# Mutating an antibody Fv against a Methanobrevibacter transcriptional regulator

The target was a transcriptional regulator from Methanobrevibacter, possibly a single domain of it: MNISSYRVKVMKTLKDEVKIPTVIVKDCDIVPNHISKVLSELKEVGAVECLNEEAKGRLYGLTDLGDEIVDNLAE

Starting Fv, with each chain numbered sequentially: VH: DVQLQESGPSLVKPSQTLSLTCSVTGDSSTYNFRSWIRKFPGNRLEYMGYVSINDNTRYNPSLKSRISITRDTSKNQYYLDLNSVTTEDTATYYCANRRGYYWGQGTLVTVSA VL: DIVLTQSPATLSVTPGNSVSLSCRASQSITLAIHWYQQKSHESPRLLIKASDTRASGIPSRFSGSGSGTDFTLSINSVETEDFGMYFCQQGQRSPYTFGGGTKLEIK

Nothing was tested at the bench, so all structures and binding effects here are model predictions.

## Step 1: light S94L

With light S94L, predicted binding was stronger. Ser94 in CDR-L3 had made a backbone-to-backbone hydrogen bond with target Asp16. Leucine kept it and also laid its larger side chain against that loop residue. The extra buried surface probably helped, even though a salt bridge from heavy Arg34 and hydrogen bonds from light Gln92 were lost. This became the current lead.

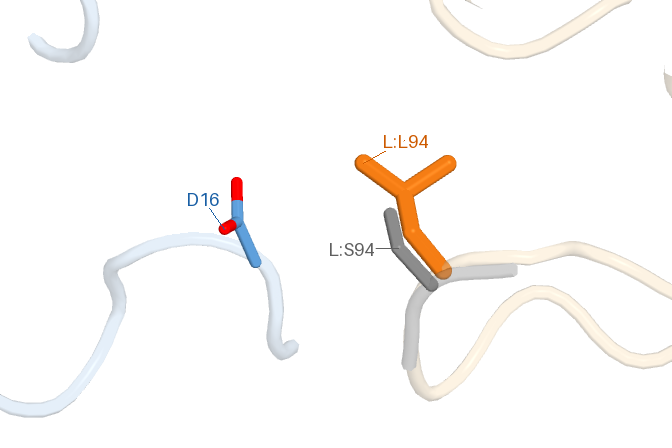
Light S94L beside target Asp16, with the old side chain in gray, the new one in orange and the target in blue. Throughout, dashed lines are the polar contacts of just the one model drawn; some don't hold up in repeat predictions, and the text doesn't count them.

## Step 2: light D52N

Light D52N left predicted affinity essentially unchanged. Asp52 in CDR-L2 had rested against target Ala55, while the neutral asparagine only grazed target Asn52 and Ala55. Charge seemed to matter little here, and the mutation was dropped.

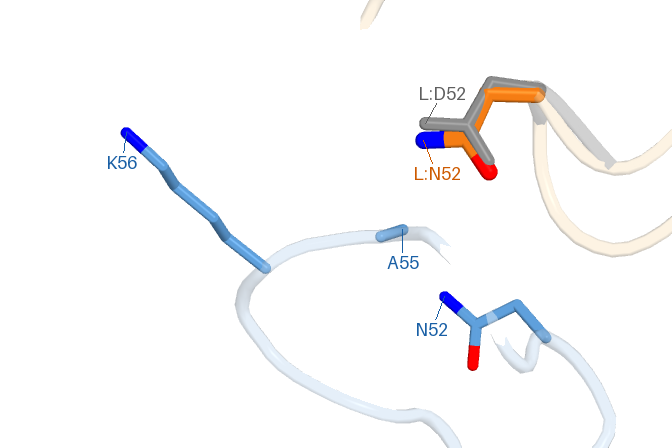
Light D52N with target Asn52, Ala55 and Lys56.

## Step 3: heavy F33H

The heavy F33H variant was expected to be a stronger binder. Phe33 in CDR-H1 had made no lasting contact with the target. Histidine sat against Asp64, Asp67 and Glu68 on the target helix, hydrogen bonding to Asp67 and, through its backbone, to Asp64. A ring that can donate hydrogen bonds plausibly suited this acidic surface better than a nonpolar one.

Heavy Tyr31 also settled against the helix, while heavy Asn32, Ser52 and Asn54 lost their earlier hydrogen bonds. His33 was carried forward.

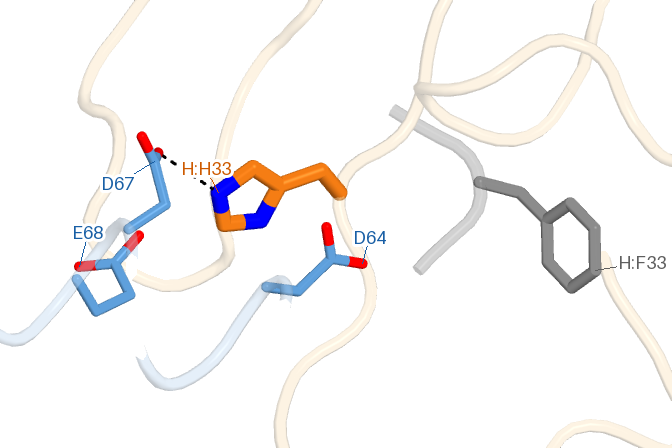
Heavy F33H with target Asp64, Asp67 and Glu68, the old binder superimposed on the new pose.

## Step 4: heavy N54I, heavy Y101F and light H34Y

Combining heavy N54I and Y101F with light H34Y sharply decreased predicted affinity. In CDR-H2, Ile54 still touched target Glu68 but could not reproduce the hydrogen bond from Asn54. Heavy Phe101 sat closer to target Leu51 than tyrosine had, and light residue 34 remained marginal. Leaving a carboxylate beside a nonpolar side chain may have been costly, but the mutations were not separated. All were discarded.

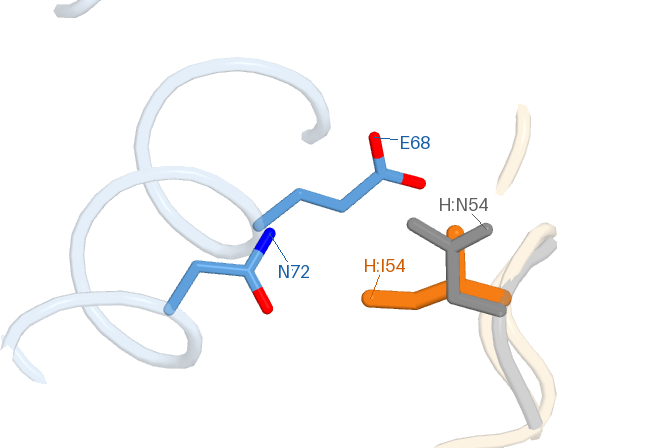
Heavy N54I with target Glu68 and Asn72.

## Step 5: heavy N54S

Heavy N54S ranked level with the current lead and was not adopted. Serine gave up asparagine's packing against target Glu68 but preserved the hydrogen bond, suggesting that polarity mattered more than size here.

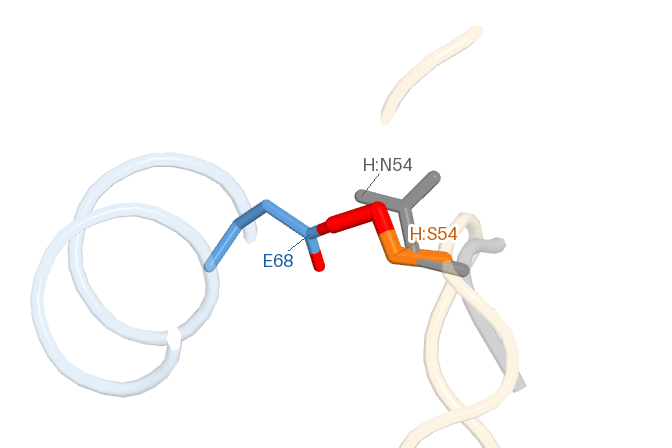
Heavy N54S next to target Glu68.

## Step 6: heavy R58T, heavy R98Y and light G91A

Predicted binding was much weaker with heavy R58T, heavy R98Y and light G91A. In CDR-H2, Thr58 lost arginine's salt bridge to target Asp16, though it also removed a like-charge approach to target Lys15. In CDR-H3, Tyr98 kept the hydrogen bond to the target Leu62 backbone but lost the salt bridge to Asp64. Light residue 91 only skimmed target Val18 either way. Removing positive charges from an acidic interface was the likeliest cause, and the current lead stood.

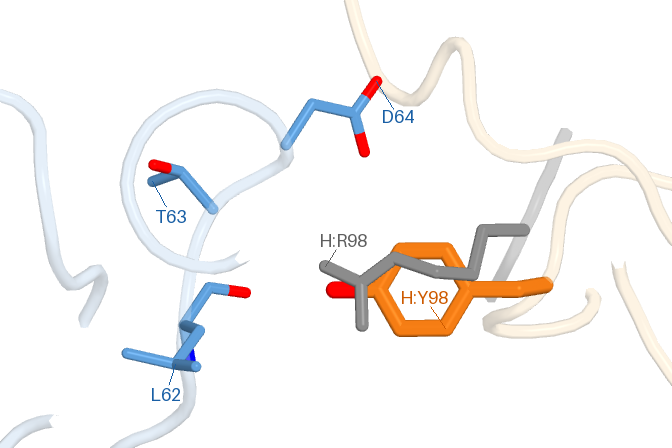
Heavy R98Y with target Leu62, Thr63 and Asp64.

## Step 7: heavy N54S, light L31G and light Q92K

Heavy N54S, joined by light L31G and Q92K, increased predicted affinity. In CDR-L3, Lys92 turned glutamine's hydrogen bond with target Glu17 into a salt bridge and kept the bonds to the Val18 backbone. Light Gly31 gave up leucine's contact with target Gly57, and heavy Ser54 bonded to target Glu68 through both backbone and side chain.

Since N54S alone had been neutral, the light mutations probably contributed. The new charge pair was an appealing explanation, but it was never isolated. All three entered the current lead.

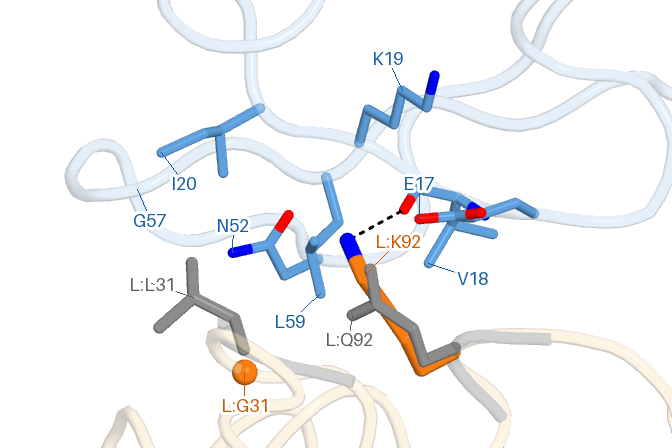
Light Q92K and L31G with target Glu17, Val18, Lys19, Ile20, Asn52, Gly57 and Leu59.

## Step 8: heavy Y31V

Heavy Y31V made no appreciable difference to predicted binding. In the current lead, Tyr31 only brushed target Asp64, whereas valine nestled against Asp64 and Leu65. The closer fit brought no evident benefit, so tyrosine stayed.

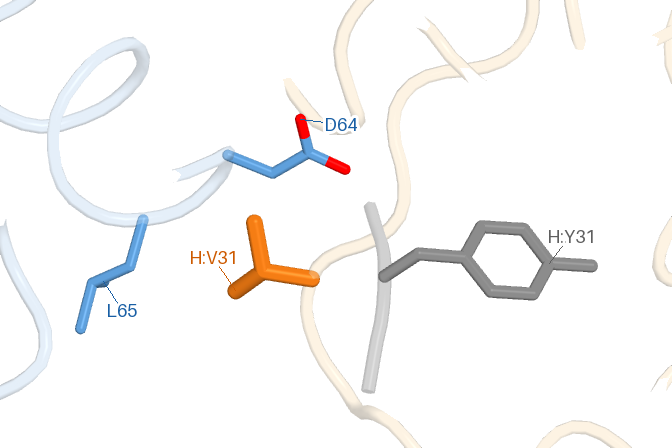
Heavy Y31V with target Asp64 and Leu65, the old binder superimposed on the new pose.

## Step 9: heavy Y50P

Predicted affinity held steady with heavy Y50P. Proline lost the hydrogen bond from Tyr50 in CDR-H2 to target Asp67, but heavy Arg58 formed a salt bridge with that aspartate, and nearby hydrogen bonds to the helix rearranged. These shifts may have compensated. Tyr50 was retained.

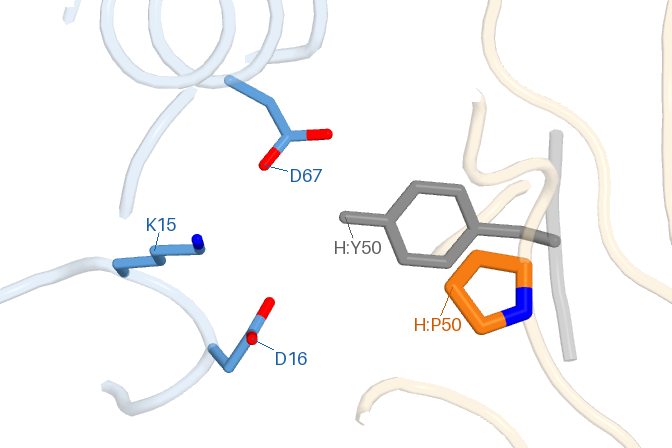
Heavy Y50P with target Lys15, Asp16 and Asp67.

## Step 10: heavy I53Y, light T30S and light I33L

A variant carrying heavy I53Y with light T30S and I33L ranked alongside the current lead. Heavy Tyr53 made less contact with target Glu68 than isoleucine had. The conservative CDR-L1 swaps changed little, with residue 30 at the fringe of target Leu59 and residue 33 off the interface. None was kept.

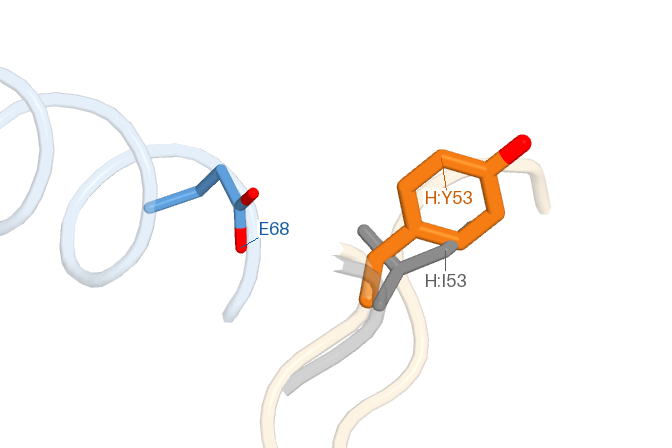
Heavy I53Y next to target Glu68.

## Step 11: light L94I

Light L94I was expected to bind about as well as the current lead. Isoleucine preserved both the backbone hydrogen bond and the packing with target Asp16, so either branched side chain appeared adequate. Light Arg93 gained a salt bridge to target Glu17 without an evident payoff. Leu94 remained.

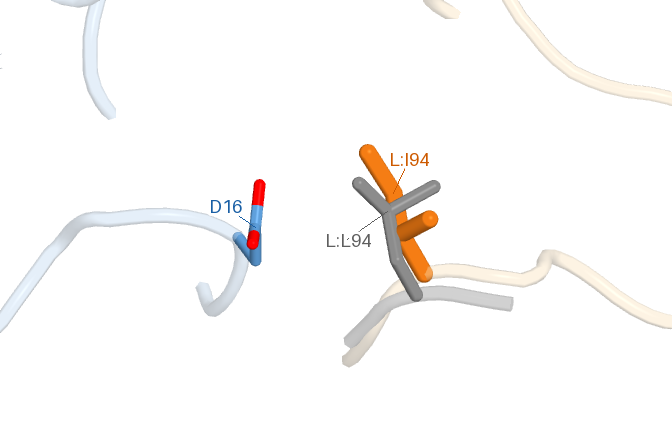
Light L94I beside target Asp16.

## Step 12: heavy R99K, light G31P and light R93Y

With heavy R99K plus light G31P and R93Y, the design ranked far lower and could not be placed reliably on the target. Heavy Arg99 in CDR-H3 had formed a salt bridge with target Glu49, lain against Leu51 and hydrogen bonded to the Leu62 backbone. Lysine keeps the charge but lacks the broad guanidinium group that can bridge such partners. Losing light Arg93 beside target Glu17, or stiffening CDR-L1 with proline, could also have hurt. The set was rejected.

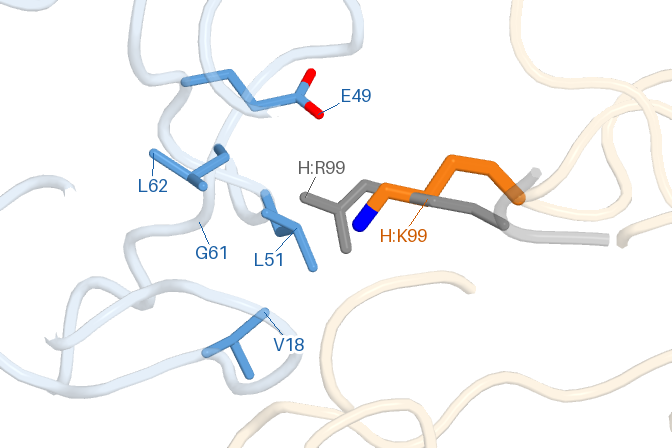
Heavy R99K with target Val18, Glu49, Leu51, Gly61 and Leu62, the variant superimposed on the earlier design's pose.

## Step 13: heavy I53Y, light D52S and light T53V

Heavy I53Y together with light D52S and T53V gave stronger predicted binding. Heavy Tyr53 traded isoleucine's packing for a backbone hydrogen bond to target Glu68. Light Val53 rested against target Asn52, whereas threonine had bonded to the target Glu53 backbone. Light Ser52 stayed clear of the target, removing a negative charge near target Glu54.

Reduced repulsion was conceivable, but D52N had removed that charge in step 2 without benefit, and the contacts did not clearly explain the gain. The combination became the current lead.

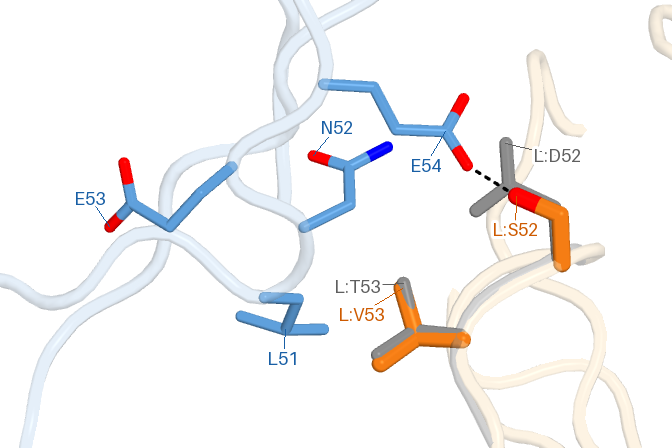
Light T53V and D52S with target Leu51, Asn52, Glu53 and Glu54.

## Step 14: heavy Y53E, N56Y and R98V

The heavy Y53E, N56Y and R98V variant was expected to be a much weaker binder. Val98 lost arginine's links to target Leu62 and Asp64. Heavy Arg99 switched to Asp64, abandoning target Glu49. Heavy Glu53 placed a negative charge against target Glu68, while Tyr56 kept the contact with target Asp71 and reached Lys15. Lost charge pairing and added repulsion probably outweighed the extra packing. Nothing was carried forward.

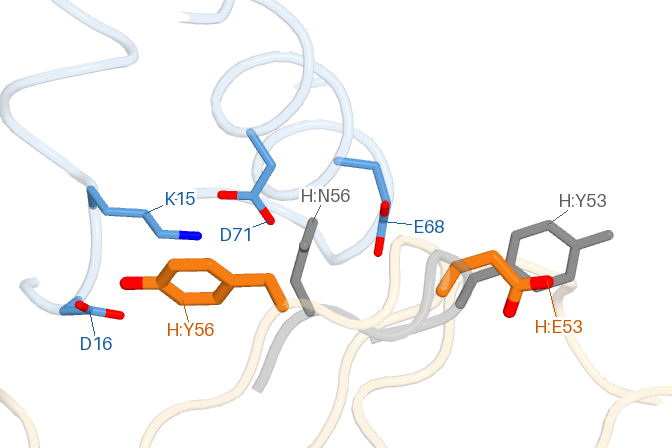
Heavy N56Y and Y53E with target Lys15, Asp16, Glu68 and Asp71.

## Step 15: heavy R99G, light A50L and light R93H

Predicted affinity fell steeply with heavy R99G, light A50L and light R93H, and no trustworthy binding mode emerged. Glycine removed the side chain that had reached target Glu49 and Leu62. Leucine may have crowded target Leu51 and Asn52, where light Ala50 had fitted. As in step 12, heavy Arg99 and light Arg93 changed together, so their roles could not be disentangled. The current lead stood.

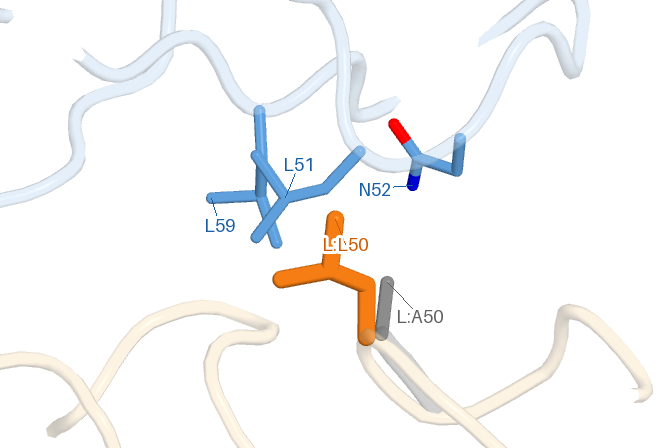
Light A50L with target Leu51, Asn52 and Leu59, the variant superimposed on the earlier design's pose.

## The final design and what the target favored

The best design overall came from step 13: VH: DVQLQESGPSLVKPSQTLSLTCSVTGDSSTYNHRSWIRKFPGNRLEYMGYVSYSDNTRYNPSLKSRISITRDTSKNQYYLDLNSVTTEDTATYYCANRRGYYWGQGTLVTVSA VL: DIVLTQSPATLSVTPGNSVSLSCRASQSITGAIHWYQQKSHESPRLLIKASSVRASGIPSRFSGSGSGTDFTLSINSVETEDFGMYFCQQGKRLPYTFGGGTKLEIK

It carried heavy F33H, I53Y and N54S, and light L31G, D52S, T53V, Q92K and S94L. Its predicted binding was far stronger than the starting Fv's, with a confidently modelled interface.

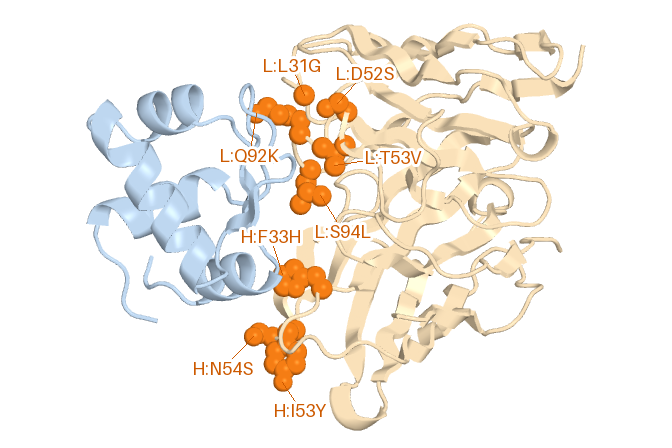
The final complex, with the target in pale blue, the binder in pale orange and side chains that differ from the start as orange spheres.

The predictions favored positive charges and hydrogen bond donors facing this acidic target. Heavy Arg98 and Arg99 appeared central, pairing with target Asp64 and Glu49 while bonding to the Leu62 backbone. Along the target helix, the preference was for histidine at heavy 33 and a small polar residue at heavy 54.

At the target's Asp16 to Val18 loop, the favored arrangement combined heavy Arg58, light Lys92 and light Arg93 with leucine or isoleucine at light 94. Those two nonpolar residues and His33 had the clearest support from single mutations. Small nonpolar side chains at light 50 and 53 met target Leu51 and Asn52, while heavy 31 and 50 tolerated substitution.

The predictions argued against replacing the interface arginines, putting acidic or purely nonpolar residues at heavy 53 and 54 respectively, or enlarging light Ala50, though each warning came from mutations tested in combination.